Stepwise substitutions in a minibinder against a bacterial pyridoxamine 5'-phosphate oxidase-type domain

The target is a pyridoxamine 5'-phosphate oxidase N-terminal domain-containing protein from bacteria.

Target sequence: MAMDREDERLLAELLRGQRWGALATAAADGPLASMVAYVAEPGCSGLLLHLSRLAAHTRNLRADPRASLVIGAPDGGEGDPQTLPRVTLSGTVEIVERDAVDYATARERYLQRLPGAEPRFGFGDFGLFRLRPREARYVGGFGRAWTLGPETLARLCQGGA

Starting binder, a 63-residue minibinder: GIEISRAELEEILREYIKVRFPGEDIEAKEKKYIKKFRSMSDEELDELLDLADDNFFLAFFAQ

Here is the predicted structure of the unmutated complex.
């Protein structure tokens, strides 16, 4: 079953409308879930994370870069939360080095969406990271679920259609 | 991961103090919070690091 225009619009709204998600990382003693802010780059080619190297999830990512990020629609307290739209983006996380050619652009994109983060870019423990999605699993409602690759995700994230 | 030294943590703490207490007597705040940081045992520091996600210094100021 292919996504129709409404499904595509809702997924795009979810990805671009949220700034907060649950990040899953691998530790030696089991999985860790933690809440992170994120900013989607054009085409959802990457999702930017601004993480402290002191945090457990950041240490986990340096040992094992595999990760998933779950982004869900807010729960307003009405109805069954199992019906809320959500997407899981799975892939690998890489550091955006300060001397990388795209660092300044990535920082600007992050701060345009999350301006309160500006002081943390000056702190020695924070770094910029990028989740590169290999796969997205979207549940949009009753009977509406899809697994999407990077090319399809790029099309949907660009225009919502 | 790369371990961060106590000296590096102190330097970062000084930056956080300036942001956390704008317009206040920064020298007095540094004296207070550097003393508090130096009084922490390695075990206390490790526990706070494990709890604090990306907000280690926010948790530090709240203690």
């Amino acid at each position: 079953m292919a996504m129709d225009r409404e499904d595509e619009r809702l997924l795009a709204e979810l990805l671009r409308g949220q700034r907060w998600g649950a990040l899953a990382t691998a530790a030696a003693d089991g999985p860790l879930a933690s809440m992170v802010a994120y900013v989607a780059e054009p085409g959802c080619s990457g999702l930017l994370l601004h993480l402290s190297r002191l945090a457990a999830h950041t240490r986990n990512l340096r040992a094992d870069p595999r990760a998933s990020l779950v982004i869900g629609a807010p729960d307003g307290g009405e109805g069954d939360p199992q019906t809320l739209p959500r997407v899981t983006l799975s892939g690998t996380v890489e550091i955006v080095e300060r001397d990388a050619v795209d660092y300044a652009t990535a920082r600007e994109r992050y701060l345009q969406r999350l301006p309160g983060a500006e002081p943390r870019f000056g702190f020695g423990d924070f770094g910029l990271f990028r989740l590169r999605p290999r796969e997205a699993r979207y549940v949009g409602g009753f009977g509406r679920a899809w697994t999407l690759g990077p090319e399809t995700l790029a099309r949907l994230c660009q225009g919502g259609a | 991961g790369i371990e961060i030294s106590r000296a590096e943590l102190e330097e970062i703490l000084r930056e956080y103090i300036k942001v956390r207490f704008p317009g206040e007597d920064i020298e007095a705040k540094e004296k207070k919070y550097i003393k508090k940081f130096r009084s922490m045992s390695d075990e206390e520091l490790d526990e706070l690091l494990d709890l604090a996600d990306d907000n280690f210094f926010l948790a530090f100021f709240a203690q």

Every structure and every binding outcome described here is a computer prediction, and none has been measured.

The first step makes three substitutions in the binder: E15Q on helix 1, and D46M and L49F on helix 3. In the starting design, E15 packs against the target's F123, L49 packs against the target's L54, and D46 has no steady partner. Together, E15Q, D46M and L49F are predicted to leave the binder's hold on the target tighter than the starting design's, so the triple variant becomes the baseline. Q15 stays against F123 and adds a hydrogen bond to the backbone of the target's G124. F49 still covers L54, and M46 only grazes the target's R59. A likely contributor is the exchange of a charged side chain for a neutral one that still hydrogen-bonds, though the three changes can't be told apart.

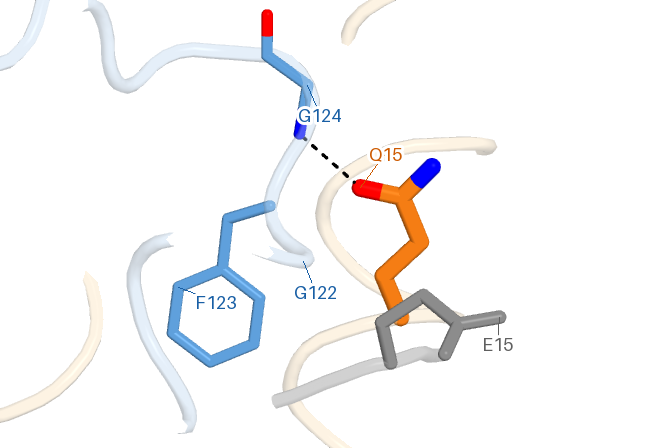
Close-up of E15Q, with the old side chain in gray, the new one in orange and the target's G122, F123 and G124 in blue. Only one of the repeated predictions is pictured each time, with dashes for its possible hydrogen bonds; the text follows the consensus of the predictions, so the two can differ.

The next step pairs E3D, in the loop before helix 1, with N55T, in the loop before helix 4. Neither E3 nor N55 steadily touches the target. After E3D and N55T, the binder is predicted to hold on to the target more tightly than the baseline does, and both are carried forward. D3 and T55 make no steady contact either. What shifts is nearby: the binder's unchanged F57 now packs against the target's R120, F123 and F126, while its D54 no longer packs against the target's S52. Why two residues away from the interface should help is not clear from the contacts.

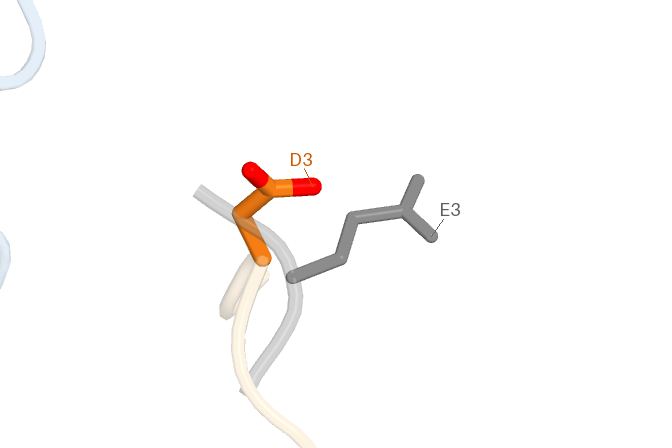
Close-up of E3D, where no target residue is close enough to be drawn.

Now Y16K and R20Q, both on helix 1. Y16 matters at the interface: it packs against the target's F123 and D125 and hydrogen-bonds to D125. R20 has no steady target contact. With Y16K and R20Q, binding is predicted to weaken, so the baseline stays. K16 still lies against F123 and forms a salt bridge with D125, but F57 loses its packing against R120, F123 and F126. A plausible reading is that the new charge pair doesn't make up for the lost aromatic ring beside F123.

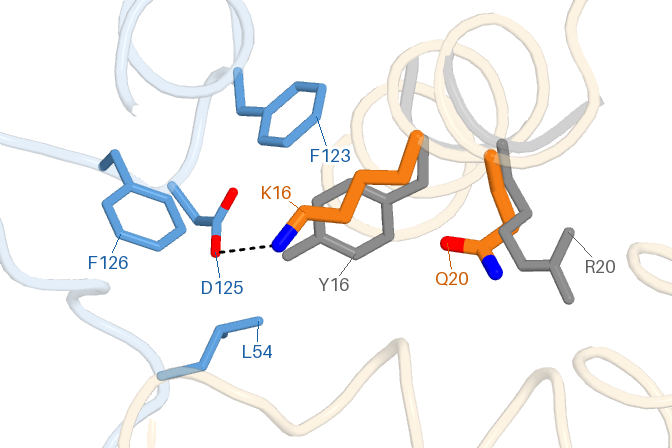
Close-up of Y16K and R20Q, with the target's L54, F123, D125 and F126.

Y16K returns in the following step, this time with E30T on helix 2. Y16 has the same contacts with F123 and D125 as before, and E30 touches nothing on the target steadily. When introduced into this binder, the pair is predicted to impair binding to the target badly, and the baseline is kept. K16 again packs on F123 and pairs with D125, while T30 stays out of contact. D54 regains its packing against S52, but F57 loses R120. Once more the likely cost is the aromatic ring, though E30T can't be ruled out as a contributor.

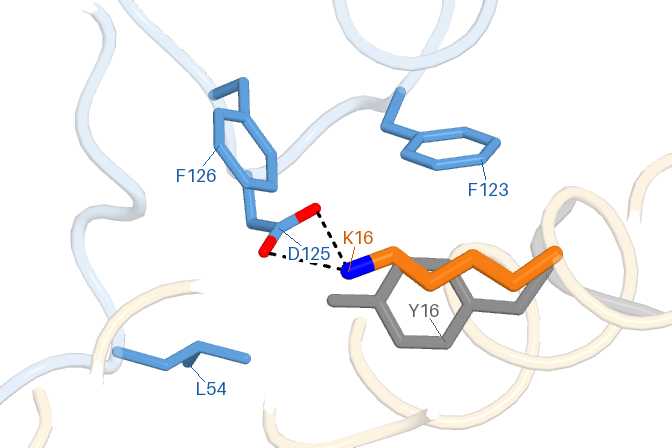
Close-up of Y16K, with the target's L54, F123, D125 and F126.

The next two substitutions sit near the binder's C-terminus: F61L on helix 4 and A62G in the loop just after it. Neither F61 nor A62 has a steady target contact. F61L and A62G are predicted to leave the binder's hold on the target tighter than the baseline's, and both are carried forward. L61 and G62 don't touch the target steadily, but their neighbors rearrange. D54 packs against S52 again, and F57 moves onto L54, giving up R120 and F123, while F56 lets go of L54. The contacts show a trade rather than a clear gain, so the cause stays open.

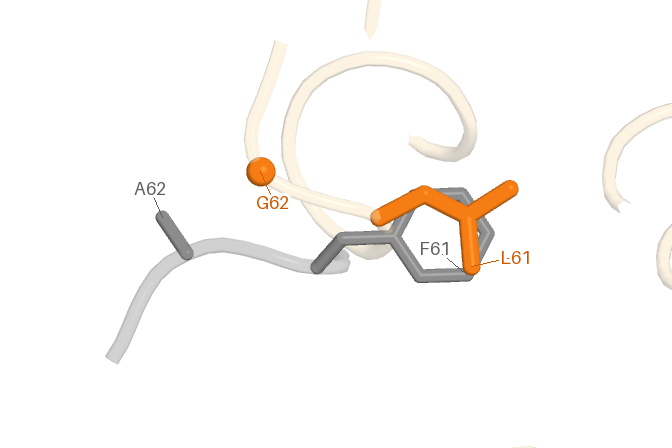
Close-up of F61L and A62G, where no target residue is close enough to be drawn.

Three substitutions come next: I2L in the N-terminal loop, K18P on helix 1 and D50N on helix 3. I2 packs against the target's L54 and R59, K18 has no steady contact, and D50 forms a salt bridge with R59. After I2L, K18P and D50N, the binder is predicted to hold on to the target more loosely than the baseline does, and the baseline stands. L2 keeps R59 but loses L54, P18 makes no contact, and N50 has only a hydrogen bond to R59. The lost charge at position 50 may be part of the reason, since R59 is positive, but the other two changes could matter as much.

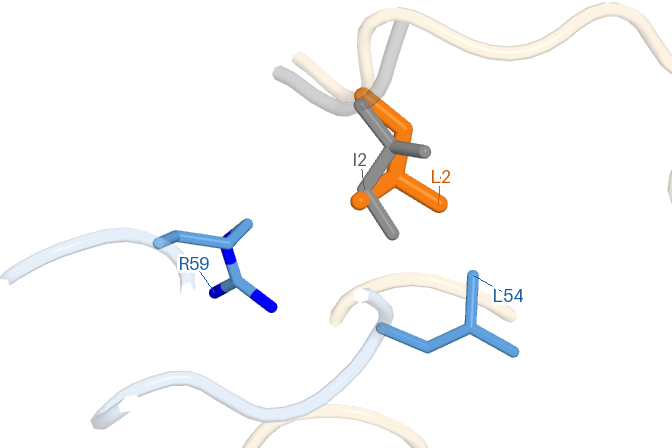
Close-up of I2L, with the target's L54 and R59.

The following step enlarges two side chains that face the target, with I12F on helix 1 and F49W on helix 3. I12 packs against the target's G124 and D125, and F49 packs against L54. With I12F and F49W, binding is predicted to weaken severely, and neither is kept. Both new residues hold on to the old contacts, yet I2 loses L54 and I4 loses the target's R53. The extra bulk may crowd its surroundings and push the N-terminal loop away.

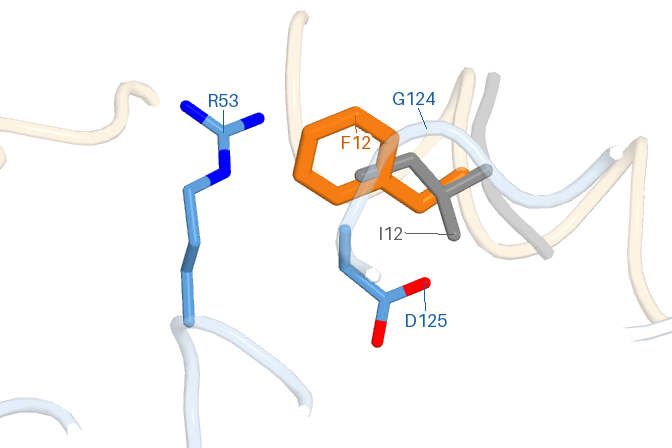
Close-up of I12F, with the target's R53, G124 and D125.

Y16K appears again, now alongside A52M on helix 3. In the baseline, Y16 packs against F123 and D125 and hydrogen-bonds to D125, and A52 has no steady contact. When introduced into this binder, Y16K and A52M are predicted to impair binding to the target severely, so the baseline is unchanged. The variant has no reliably predicted placement on the target, so its contacts can't be read and the cause can't be traced to either residue.

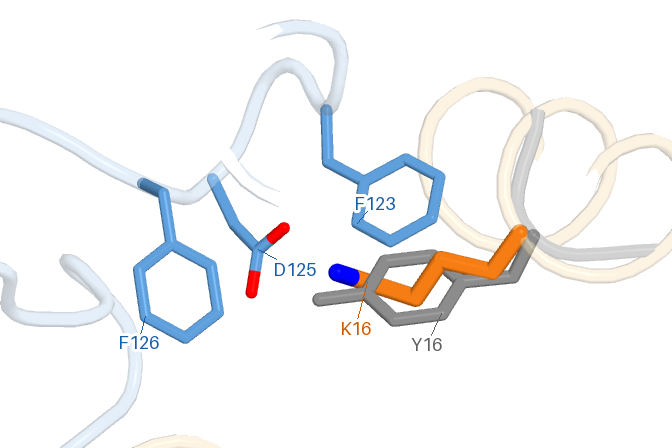
Y16K laid onto the earlier design's pose, with the target's F123, D125 and F126.

Y16K and E30T are then paired a second time, in the baseline that now carries L61 and G62. The old residues play the same parts: Y16 sits against F123 and D125, and E30 stays clear of the target. The pair is predicted to leave the binder's hold on the target far looser than the baseline's, and it is dropped. K16 keeps F123 and its salt bridge with D125. I4 gains L54 and M46 gains R59, while I2 loses L54. These small gains evidently don't offset the swap of an aromatic ring for a charged chain.

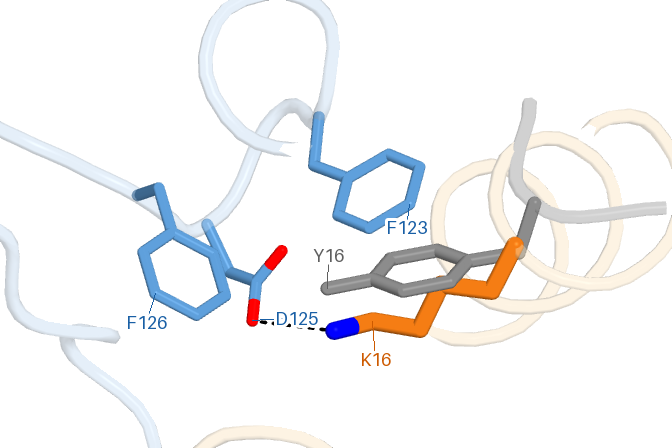
Close-up of Y16K in the later baseline, with the target's F123, D125 and F126.

The next step changes two loop residues, with G1S at the N-terminus and D53N between helices 3 and 4. G1 just grazes R59, and D53 packs against the target's H57. After G1S and D53N, the binder is predicted to hold on to the target much more loosely than the baseline does, and the baseline stays. S1 loses its slight contact. N53 leaves H57 for the target's A55 and hydrogen-bonds to the backbone of A56, and I4 picks up L54. On contacts alone this looks like a fair exchange, so they don't explain the size of the loss.

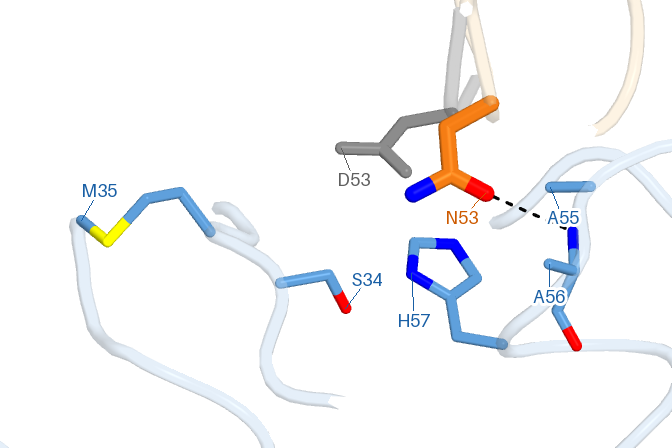
Close-up of D53N, with the target's S34, M35, A55, A56 and H57.

Y16K and A52M now come with a third substitution, K29T on helix 2. Y16 makes its usual contacts with F123 and D125, while K29 and A52 have none that are steady. With Y16K, K29T and A52M, binding is predicted to weaken severely, and the baseline is retained. As with the earlier Y16K and A52M pair, the prediction doesn't settle on where the binder sits, so the new contacts are unknown.

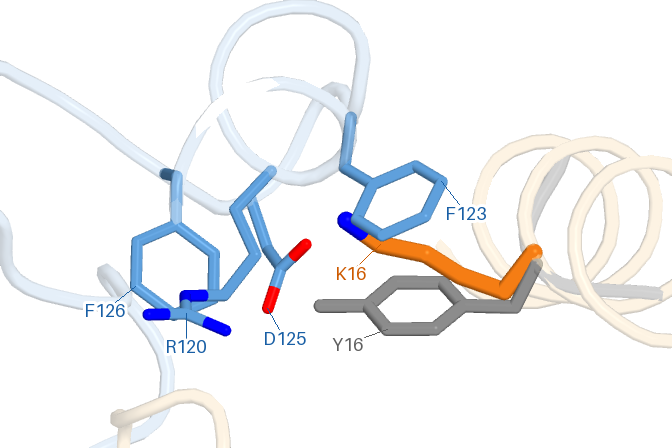
Y16K laid onto the earlier design's pose, with the target's R120, F123, D125 and F126.

Another trio keeps Y16K and A52M and adds Q63K at the C-terminal end. Y16 is again the only one of the three old residues with steady target contacts, to F123 and D125. When introduced into this binder, the trio is predicted to impair binding to the target severely, and it is not carried forward. This time the placement can be read: K16 packs on F123 and forms a salt bridge with D125, M52 and K63 touch nothing steadily, and I4 gains L54. The missing ring at position 16 is the one visible loss.

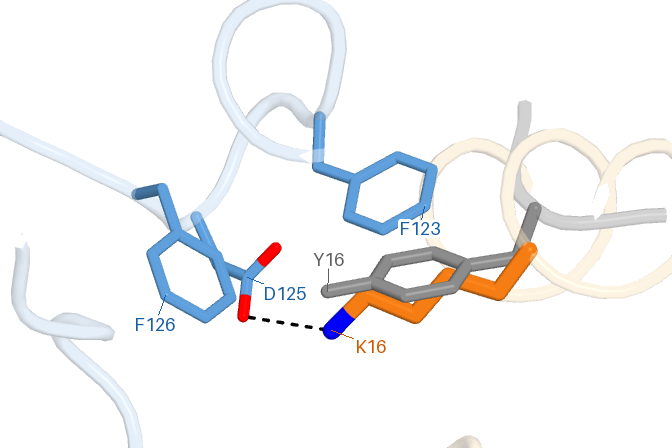
Close-up of Y16K, with the target's F123, D125 and F126.

Two positions from the first step are revisited with Q15W and F49Q. Q15 packs against F123 and hydrogen-bonds to the backbone of G124, while F49 packs against L54. Q15W and F49Q are predicted to leave the binder's hold on the target far looser than the baseline's, and the baseline remains. No trustworthy placement emerges, so the new contacts can't be described. One reasonable inference is that polar Q49 is a poor partner for greasy L54.

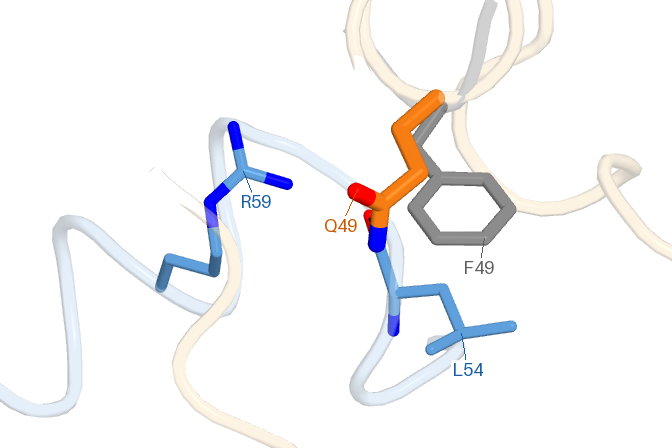
Close-up of F49Q, with the target's L54 and R59.

The next step combines A7E and Y16K on helix 1 with D50N on helix 3. A7 has no steady contact, Y16 engages F123 and D125, and D50 forms its salt bridge with R59. After A7E, Y16K and D50N, the binder is predicted to hold on to the target much more loosely than the baseline does, and the baseline is kept. E7 stays out of contact, K16 packs on F123 and pairs with D125, and N50 hydrogen-bonds to R59. The tyrosine's ring and the aspartate's charge are both gone, and either loss could contribute.

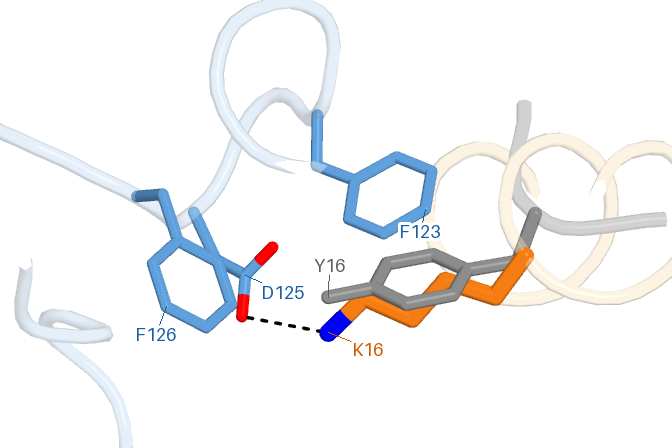
Close-up of Y16K, with the target's F123, D125 and F126.

D50N then appears without Y16K, joined by A52M on helix 3 and A59P on helix 4. Of the three old residues, only D50 touches the target steadily, through R59. With D50N, A52M and A59P, binding is predicted to weaken severely, and none is kept. N50 hydrogen-bonds to R59, M52 grazes A55, and P59 makes no contact. Proline tends to disrupt helices, so A59P may do harm without touching the target, but the weaker link to R59 is an equally fair suspect.

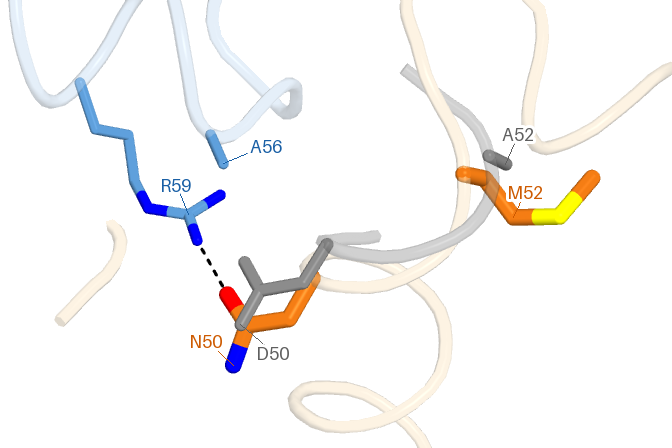
Close-up of D50N and A52M, with the target's A56 and R59.

The last step pairs Y16K with M46Q on helix 3. Y16 holds F123 and D125 as before, and M46 only grazes R59. When introduced into this binder, Y16K and M46Q are predicted to impair binding to the target severely, so the baseline stands. K16 packs on F123 and forms the salt bridge with D125, Q46 grazes R59 much as M46 did, and I4 gains L54. With position 46 barely altered in its contacts, the change at position 16 looks the likelier cause.

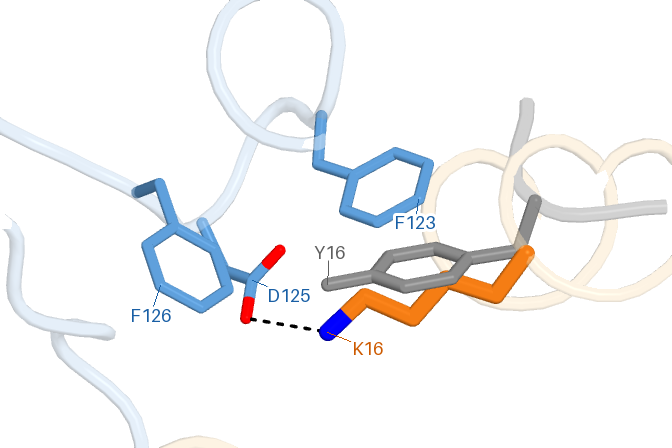
Close-up of Y16K, with the target's F123, D125 and F126.

The overall best is therefore the baseline set by F61L and A62G, which also carries E3D, E15Q, D46M, L49F and N55T. It is predicted to bind far more tightly than the starting design.

Final binder: GIDISRAELEEILRQYIKVRFPGEDIEAKEKKYIKKFRSMSDEELMELFDLADDTFFLAFLGQ

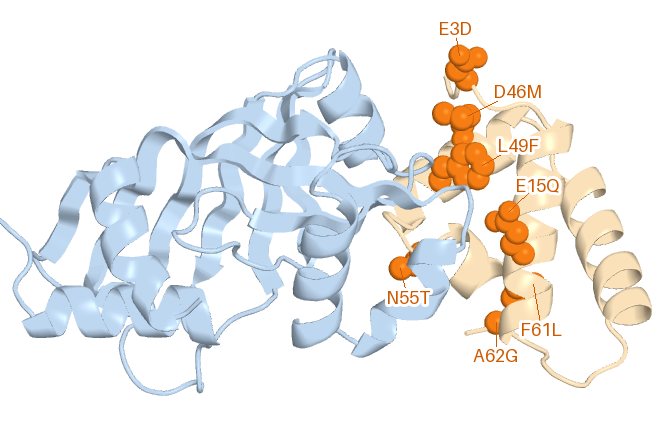
The whole final complex, with the target in pale blue, the binder in pale orange and the side chains that differ from the start as orange spheres.

What does this target want from a binder? The predictions favor a helix 1 that sets greasy side chains against the target, with L9 on L54, I12 on G124 and D125, and V19 on F123. Beside them, position 15 suits a neutral, polar glutamine that can reach the backbone of G124. Position 16 wants an aromatic ring that can also hydrogen-bond, as tyrosine does. Lysine there is predicted to lose in every combination tried, even where it forms a salt bridge with D125, though it was never tested alone.

On helix 3, position 49 calls for a greasy side chain against L54. Phenylalanine arrived in a winning set, while tryptophan and glutamine each appeared in a losing pair. Position 50 favors a negative charge facing R59, and asparagine lost in all its combinations. In the loop that follows, D53 lies against H57, and D54 hydrogen-bonds to H57 and to the backbone of S52. D53N lost alongside G1S, and D54 was never varied, so its value is inferred from its contacts alone.

The predictions also advise against methionine at position 52, extra bulk at position 12 and proline within the helices, although each was tested only in company. Finally, the gains at positions 3, 55, 61 and 62 came without direct target contact, a reminder that the interface alone doesn't account for everything.